Substitutions in a nanobody against a DapH/DapD/GlmU-related protein

The nanobody covered a surface of short strands and connecting loops, where small nonpolar side chains lay among exposed charges. That surface belongs to a DapH/DapD/GlmU-related protein from Actinomycetes, of which the sequence here may be a single domain.

Target: MNFDALFLDTNTVTLGDSVQVGSRVQFVTPIHPIDDVEMRAAGWERSAPIVVGDNVWIAAGVTVCAGVTIGENSVIGSGSVVTRDIPANVLAVGTPCRPVRVLHQPEEPGNPTLGA

Starting nanobody: QVQLVETGGGLVQAGGSLRLSCAASGNTSSINQMGWYRQAPGKQRELVAAITRGGDAAYADSVQGRFTISRDNAKNAVYLQMNSLTPEDTAVYFCNARRPLRERGQRAENYWGQGTQVTVSS

Predicted complex (target, then binder):
């Protein structure tokens, strides 16, 4: 007998390589119904995965909400609340967290030399 | 596979404007970011502007306030409005689309157009 038939897919927090996570960072994957009071009172719950790209720095006290993707190399400023996707290669800050500027980028990954 | 086609490049005098367009086709459903890079002769390719599917945009410091990126999700297209152009903006501009890392052990995927030349004369 399965009493948890209302729970959604398994949630994951996927971190790429070389991710740095500050103290008190929270990854929040559960979602409760906002607009359906009866479902919320009955304890219905959904969830959505979080994805963090390679070389991301998430500073202290950041909250990352369900379903967010943070692109590689980005920096999330202390205390931010990330409610939407963040592009790769940016500094993003705030509550709600928004991109502020493009970061100085490393050289292109692999300098393949294909025929001229 | 995702194919990107840029249009709108050309020759323009300093102080002028151009609008670049990029249309994406193919398997675009999981693309979550599009953007514009540029590469001047002898330099590395640099990110100019990026925009998420949700419309959040970021710009390089050198173009902030002069360039505006926008997208039309229904058309899978991205645009770059370039105002107040200077000779330092001369480069080949490349459309980029990104598919995020979806599973541990998979990398984010980048797709590139062939590029469109922008030349700003003094």
């Amino acid at each position: 007998m399965n009493f948890d038939a209302l729970f959604l897919d398994t949630n994951t927090v996927t971190l790429g390589d070389s991710v740095q996570v500050g103290s008190r960072v929270q990854f929040v994957t559960p979602i409760h119904p906002i607009d359906d009071v009866e479902m919320r009172a009955a304890g219905w719950e959904r969830s959505a995965p979080i994805v963090v790209g390679d070389n991301v720095w998430i500073a202290a006290g950041v909250t990352v909400c369900a379903g967010v993707t943070i692109g590689e190399n980005s920096v999330i400023g202390s205390g931010s609340v990330v409610t939407r996707d963040i592009p790769a290669n940016v500094l993003a800050v705030g509550t709600p967290c928004r991109p502020v500027r493009v970061l100085h980028q490393p050289e292109e990954p692999g300098n393949p030399t294909l025929g001229a | 596979q995702v194919q990107l086609v840029e249009t709108g490049g050309g020759l323009v005098q300093a102080g002028g404007s151009l609008r670049l367009s990029c249309a994406a086709s193919g398997n675009t459903s999981s693309i979550n970011q599009m953007g514009w890079y540029r590469q001047a002769p002898g330099k590395q390719r640099e990110l100019v502007a990026a925009i998420t599917r949700g419309g959040d945009a970021a710009y390089a410091d050198s173009v902030q306030g002069r360039f505006t990126i926008s997208r039309d999700n229904a058309k899978n297209a991205v645009y770059l409005q370039m105002n107040s152009l200077t000779p330092e903006d001369t480069a080949v501009y490349f459309c980029n689309a990104r598919r995020p890392l979806r599973e541990r052990g998979q990398r984010a995927e980048n797709y590139w157009g062939q590029g469109t030349q922008v030349t700003v004369s003094s």

Residues are numbered sequentially along each chain, with no antibody numbering scheme. Every structure and effect described here was computed, and none was confirmed by experiment.

At the start, CDR1 met the target's Pro87 and Ala88. CDR2 ran across the target's Arg84, Val90, Arg98 and Pro99 and made a backbone hydrogen bond with its Val102, while CDR3 reached the target's Thr14, Val51, Thr69 and Glu72. Each mutant was built from, and compared with, the working design, meaning the best one up to that point. All substitutions were in the nanobody.

Mutant 1. L101M changed a CDR3 leucine that rested against the target's Thr14 and Val51. The substitution was predicted to boost binding, and the mutant became the working design. Met101 lay against the target's Gly16, while the nanobody's Arg104 gained a salt bridge with Asp17 and its Ala58 reached the target's Arg101. An unbranched, flexible side chain may have settled more easily on the flat spot that a glycine offers.

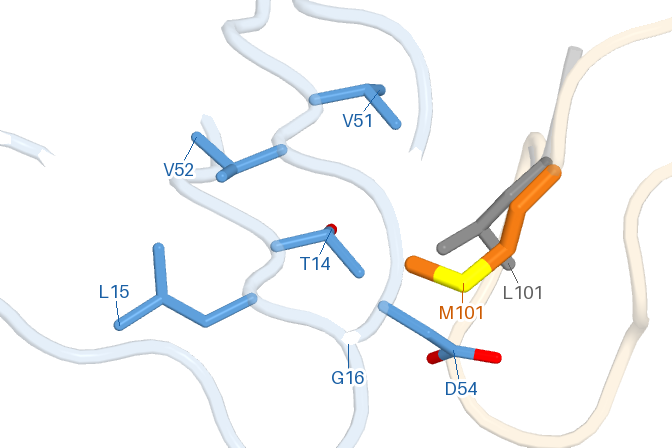
L101M beside the target's Thr14, Gly16 and Val51, with the old side chain in gray, the new one in orange and target residues in blue. These views use one predicted model apiece and draw its polar contacts as dashes; the description keeps to bonds found in a majority of the models.

Mutant 2. N32S, A50I and R107N were made together. Asn32 had grazed the target's Thr69 and Asp85, Ala50 had grazed Pro87, and Arg107 had formed a salt bridge with Asp54. The mutant ranked far worse. Ile50 pressed against Pro87, but Ser32 and Asn107 found no stable partner, and the nanobody's Tyr59 lost its backbone bond to the target's Val102. Added bulk may have lifted CDR2, although the missing charge could also have been responsible.

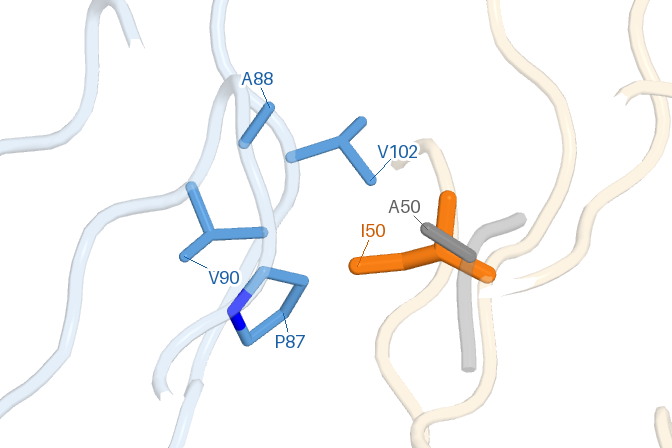
A50I with the target's Pro87, Ala88, Val90 and Val102.

Mutant 3. D56P replaced the CDR2 aspartate that paired with the target's Arg84 and Arg98 and leaned on Pro99. This mutant scored far below the working design. Proline touched Arg84 and Pro99 but could form no salt bridge. The two arginines probably needed an acidic partner, and the proline ring may also have strained the loop.

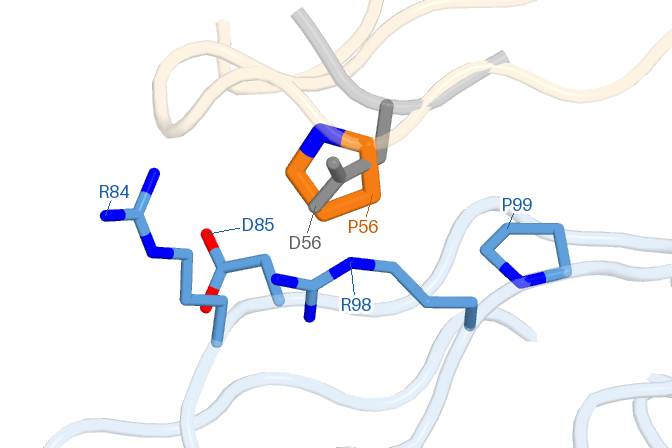
D56P among the target's Arg84, Arg98 and Pro99.

Mutant 4. Q33L was paired with E103S. In CDR1, Gln33 had lain against the target's Pro87 and Ala88 and hydrogen-bonded to the Ala88 backbone, whereas Glu103 in CDR3 only brushed Thr14. The pair was predicted to diminish binding sharply, and the nanobody could no longer be placed reliably. A leucine side chain cannot make that hydrogen bond, which is a plausible cause, though neither substitution was tested alone.

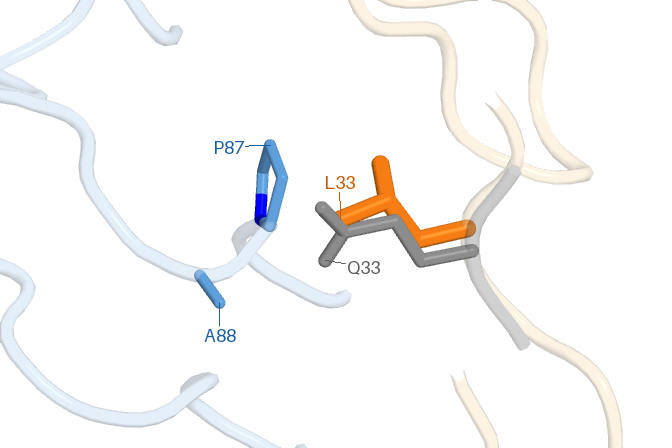
Q33L at the target's Pro87 and Ala88.

Mutant 5. N32R put a long, basic side chain where asparagine had skimmed the target's Thr69 and Asp85. The ranking was essentially unchanged, and the working design stayed. Arg32 formed a salt bridge with Asp85 and a hydrogen bond to the target's Gly67 backbone, while the nanobody's Arg104 let go of Asp17. The gains and the loss may have cancelled.

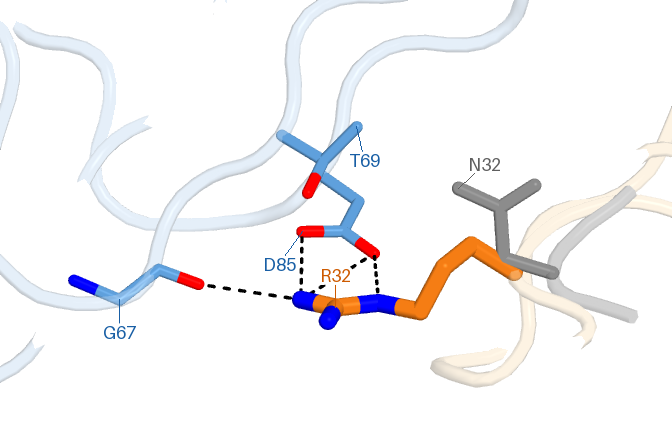
N32R near the target's Gly67, Thr69 and Asp85.

Mutant 6. T52N, R98K and A108K spanned CDR2 and CDR3. Thr52 had sat on the target's Pro87, the nanobody's Arg98 had paired with Glu72 and lain against Ala88, and Ala108 had just reached Glu72. The mutant ranked far worse, with no dependable model of the complex. Lysine kept the charge at position 98 but may have lacked arginine's reach and broad hydrogen-bonding head. Either of the other substitutions could also have contributed.

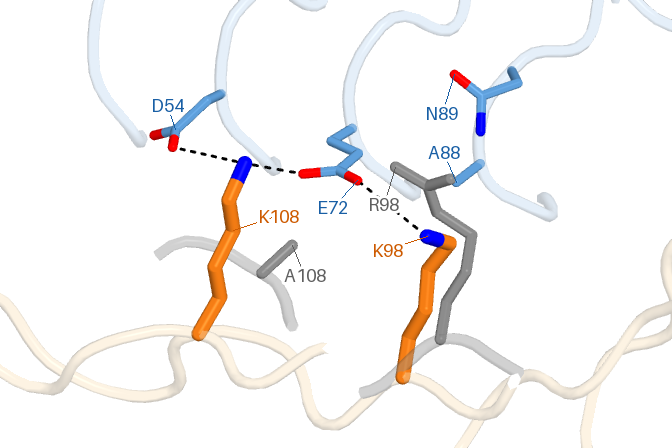
R98K and A108K with the target's Asp54, Glu72, Ala88 and Asn89.

Mutant 7. R104K, R107Y and N110F all fell in CDR3. Arg104 had bonded to the target's Leu15 backbone and paired with Asp17, Arg107 had paired with Asp54, and Asn110 had made slight contact with Glu72. The combination was predicted to bind much worse. Phe110 lay against the target's Glu72 and Pro109, but Lys104 and Tyr107 kept only glancing contacts. The new nonpolar surface apparently could not replace the lost charge pairs.

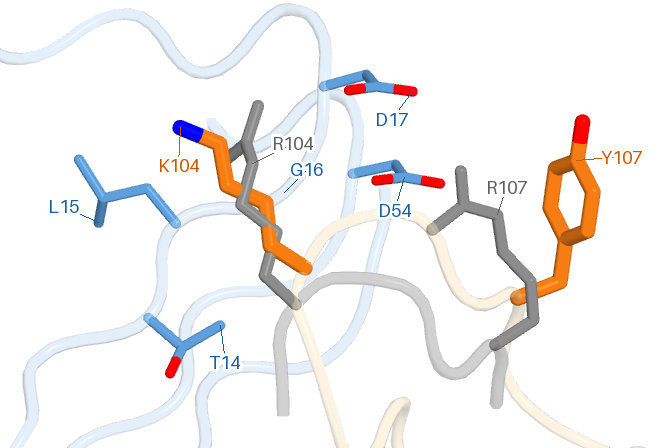
R104K and R107Y beside the target's Leu15, Asp17 and Asp54.

Mutant 8. R98T and R107S exchanged the nanobody arginines that paired with the target's Glu72 and Asp54, respectively, for small polar residues. The mutant scored below the working design. Thr98 had no lasting contact and Ser107 hardly reached Asp54. Short, neutral side chains probably left both acids without a partner, though the cost could not be divided between them.

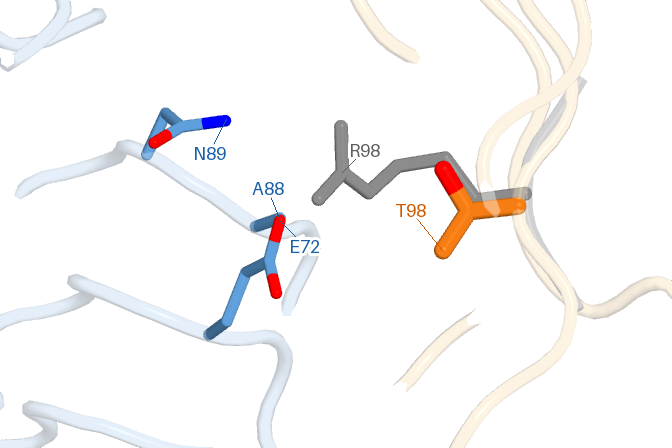
R98T opposite the target's Glu72, Ala88 and Asn89.

Mutant 9. Q33D and E103L altered the glutamine bonded to the target's Ala88 backbone and the glutamate at the edge of Thr14. This mutant ranked better and became the working design. Asp33 kept the backbone bond and the Pro87 contact, and Leu103 lightly touched the target's Thr14 and Pro49. The nanobody's Met101 gained contact with Val51, while its Arg104 lost Asp17. Leucine may have suited this largely nonpolar patch better than glutamate, but neither substitution could be credited separately.

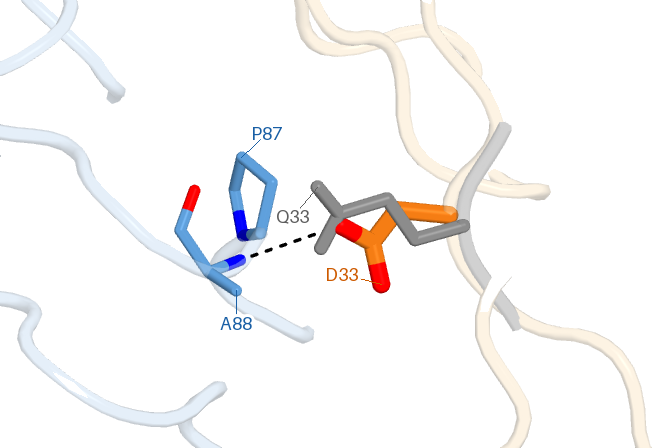
Q33D at the target's Pro87 and Ala88.

Mutant 10. R107K swapped one basic residue for another at the salt bridge with the target's Asp54. Predicted binding was about the same, and the substitution was not kept. Lys107 paired with both Asp54 and Asp17, while the nanobody's Met101 slipped off Val51. Positive charge, in either form, seemed to be what this position needed.

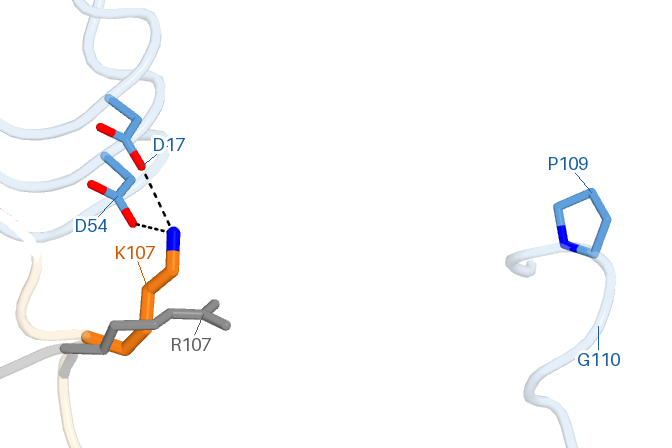
R107K with the target's Asp17 and Asp54.

Mutant 11. N110Y enlarged a residue that had scarcely met the target's Glu72. The mutant scored level with the working design and was set aside. Tyr110 lay against Glu72 and hydrogen-bonded to it, but the nanobody's Met101 lost contact with Thr14 and Val51. A gain on one side of CDR3 may have been offset on the other.

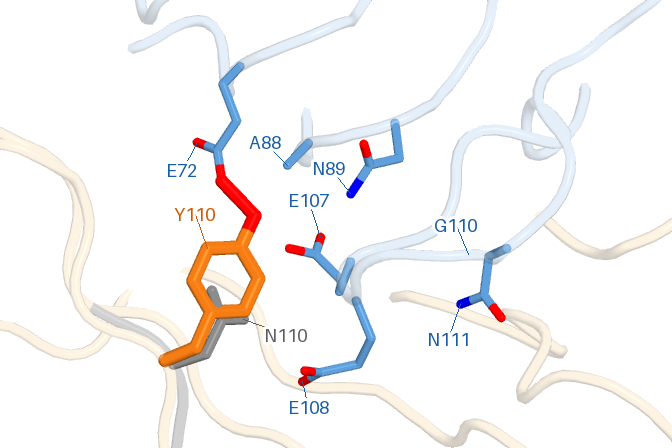
N110Y near the target's Glu72, Ala88 and Asn89.

Mutant 12. D33R reversed the charge of the residue that met the target's Pro87 and the Ala88 backbone, and E109Q neutralized one with no regular target contact. Predicted binding was greatly diminished, and no trustworthy placement emerged. Arginine was probably too large for the spot and could not accept a hydrogen bond as aspartate or glutamine can, although an effect of E109Q was not excluded.

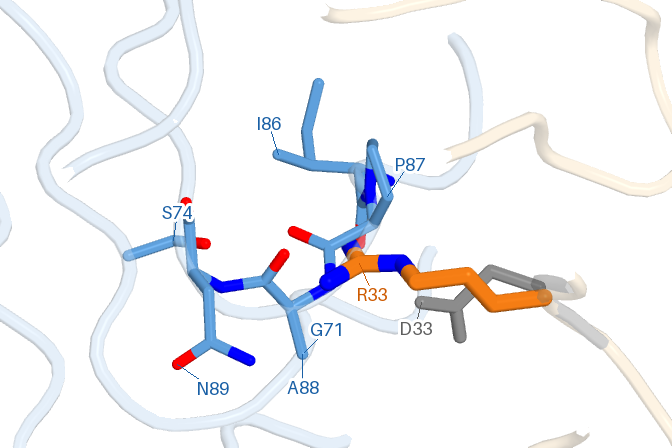
D33R, laid onto the working design's pose, beside the target's Ile86, Pro87, Ala88 and Asn89.

Mutant 13. A57L and L103M changed two lightly engaged residues, Ala57 near the target's Pro99 and Leu103 near Thr14 and Pro49. The mutant ranked far worse. Both new side chains remained peripheral, yet the nanobody shifted, losing the bond from its Tyr59 to the target's Val102 and the contact from its Met101 to Val51. That movement may account for the drop, but the local contacts did not reveal its cause.

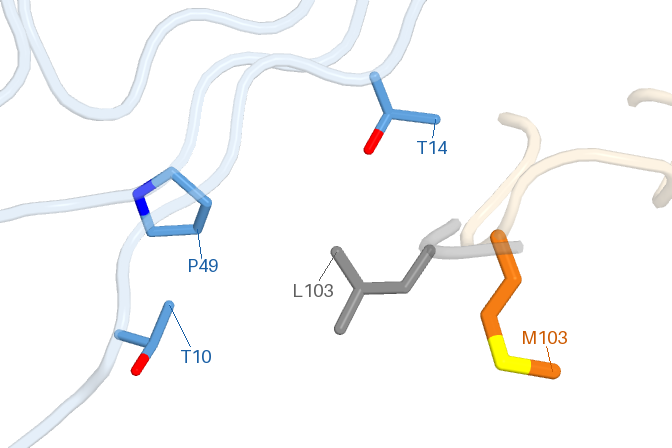
L103M near the target's Thr10, Thr14 and Pro49.

Mutant 14. N32G was combined with R107K. In the working design, Asn32 now hydrogen-bonded to the target's Asp85, and Arg107 paired with Asp54. The ranking hardly moved, so neither was carried forward. Lys107 held the salt bridge, Gly32 lost touch with the target, and the nanobody changed position. The Asp85 bond therefore appeared dispensable.

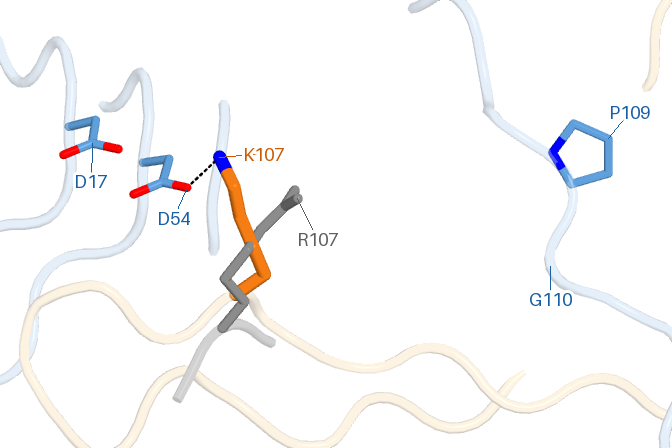
R107K beside the target's Asp17 and Asp54.

Mutant 15. D33Q restored the original residue at the target's Pro87 and Ala88, while R102L replaced an arginine that grazed Thr14. The pair was predicted to bind worse. Gln33 kept the backbone bond and again lay against Ala88, and Leu102 made no consistent contact. These contacts did not explain the decline, which could reflect a preference for aspartate at 33 or a cost of leucine at 102.

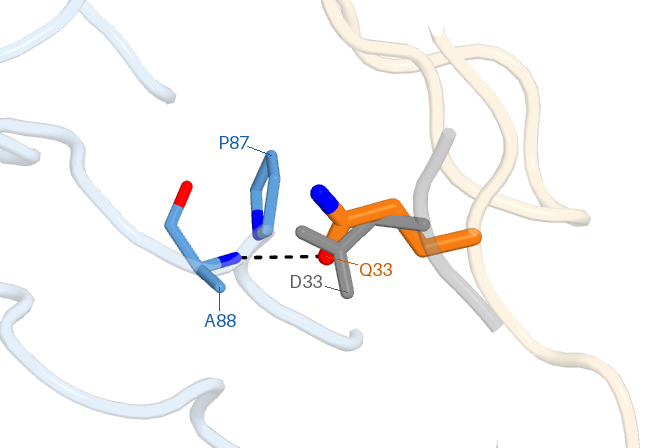
D33Q at the target's Pro87 and Ala88.

Mutant 16. G55A added a methyl group to a CDR2 glycine just touching the target's Arg84, and R107Y replaced the partner of Asp54. This mutant scored below the working design. Ala55 had no regular contact, Tyr107 only brushed Asp17 and Asp54, and the nanobody's Met101 left Thr14 and Val51. Loss of the charge at 107 fitted the earlier results, though alanine may also have constrained the CDR2 turn.

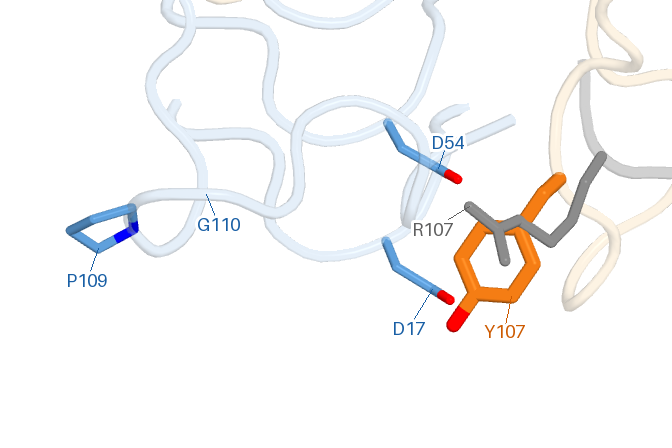
R107Y with the target's Asp17 and Asp54.

Mutant 17. D56E lengthened the acid that paired with the target's Arg84 and Arg98, and R98H replaced the nanobody arginine that paired with Glu72. The predicted loss of binding was large. Glu56 kept its salt bridges, but the nanobody shifted and its Gly54 lost a backbone bond to Arg84. His98 hydrogen-bonded to Glu72 without forming a salt bridge. The longer acid may have displaced CDR2, or the mostly neutral histidine may have been a poor stand-in for arginine.

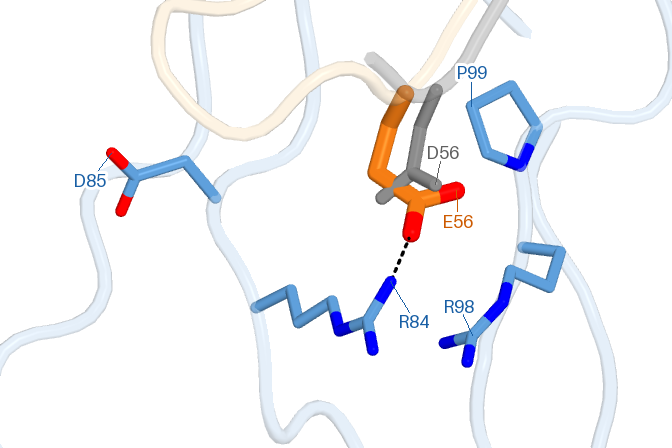
D56E among the target's Arg84, Arg98 and Pro99.

Mutant 18. R102T, R107K and N110Y changed the CDR3 residues that had, respectively, skimmed the target's Thr14, paired with Asp54 and brushed Glu72. Together they were predicted to boost binding, and the mutant became the working design. Thr102 stayed peripheral, Lys107 paired with Asp17 and Asp54, and Tyr110 hydrogen-bonded to Glu72 and Asn89. The nanobody's Leu103 settled onto Pro49 and Val51 and gained a backbone bond to Thr14. Since R107K and N110Y had each been neutral alone, either R102T or the combination probably let the loop sit more closely.

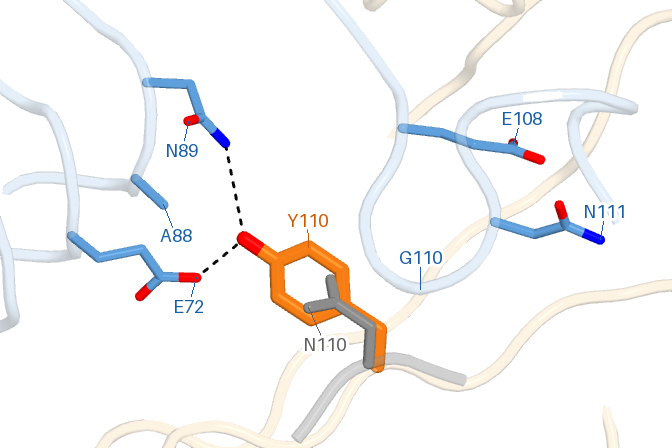
N110Y with the target's Glu72, Ala88 and Asn89.

Mutant 19. A58F, R98K and T102A were introduced together. Ala58 had fitted against the target's Val90 and Arg101, the nanobody's Arg98 had engaged Glu72 and Ala88, and Thr102 had lightly touched Thr14 and Val51. The mutant ranked far worse and yielded no reliable binding geometry. A phenyl ring may not have fitted where a methyl group had, and R98K had also been present when mutant 6 lost its placement.

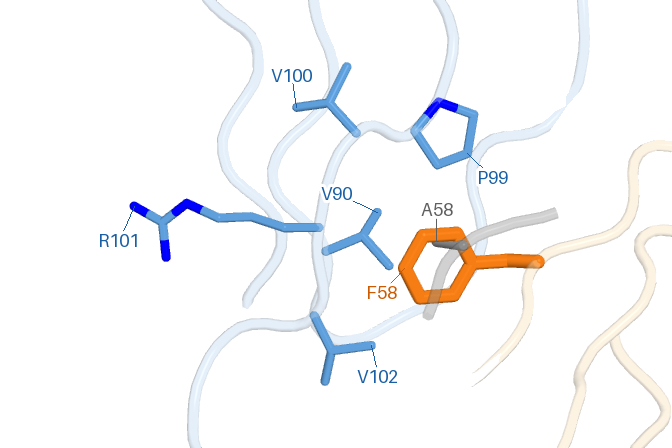
A58F facing the target's Val90, Pro99, Arg101 and Val102.

Mutant 18 was the best design overall, carrying Q33D, L101M, R102T, E103L, R107K and N110Y. It ranked far better than the starting nanobody, and its interface was predicted with confidence.

Final nanobody: QVQLVETGGGLVQAGGSLRLSCAASGNTSSINDMGWYRQAPGKQRELVAAITRGGDAAYADSVQGRFTISRDNAKNAVYLQMNSLTPEDTAVYFCNARRPMTLRGQKAEYYWGQGTQVTVSS

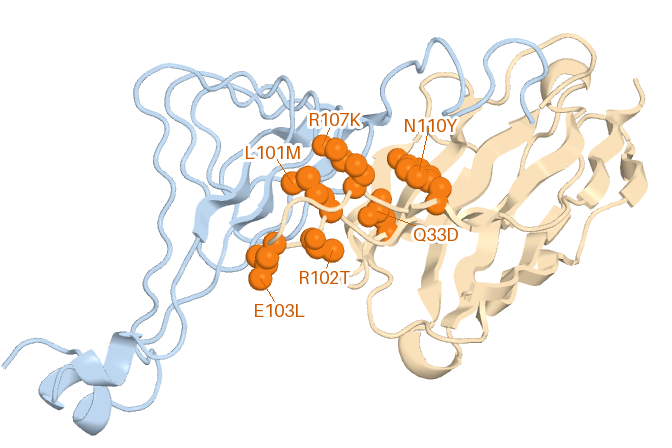
The final complex, with the target in pale blue, the nanobody in pale orange and side chains that differ from the start as orange spheres.

The predictions favored a binder that answered the target's charges with side chains of the right length. That meant aspartate at nanobody position 56 for the target's Arg84 and Arg98, arginine at 98 for Glu72, and lysine or arginine at 107 for Asp54, with lysine also reaching Asp17. Every mutant that altered 56 or 98, or removed the charge at 107, ranked worse, although only D56P isolated such a loss.

Around these charge pairs, the predictions favored a modest hydrogen-bond acceptor at 33 for the target's Ala88 backbone, with aspartate in the best design. They also favored methionine at 101 and leucine at 103 over the target's Gly16, Pro49 and Val51. Threonine at 102 and a tyrosine at 110 bonded to Glu72 and Asn89 helped as part of a set, while position 32 accepted both arginine and glycine.

The changes to avoid, on the same computed evidence, were proline at 56, leucine or arginine at 33, and added bulk at 50, 57 or 58, all but the first judged only in combinations. Both mutants that were modelled without the backbone bond from the nanobody's Tyr59 to the target's Val102 ranked far worse, so the predictions favored keeping CDR2 compact and close against that strand.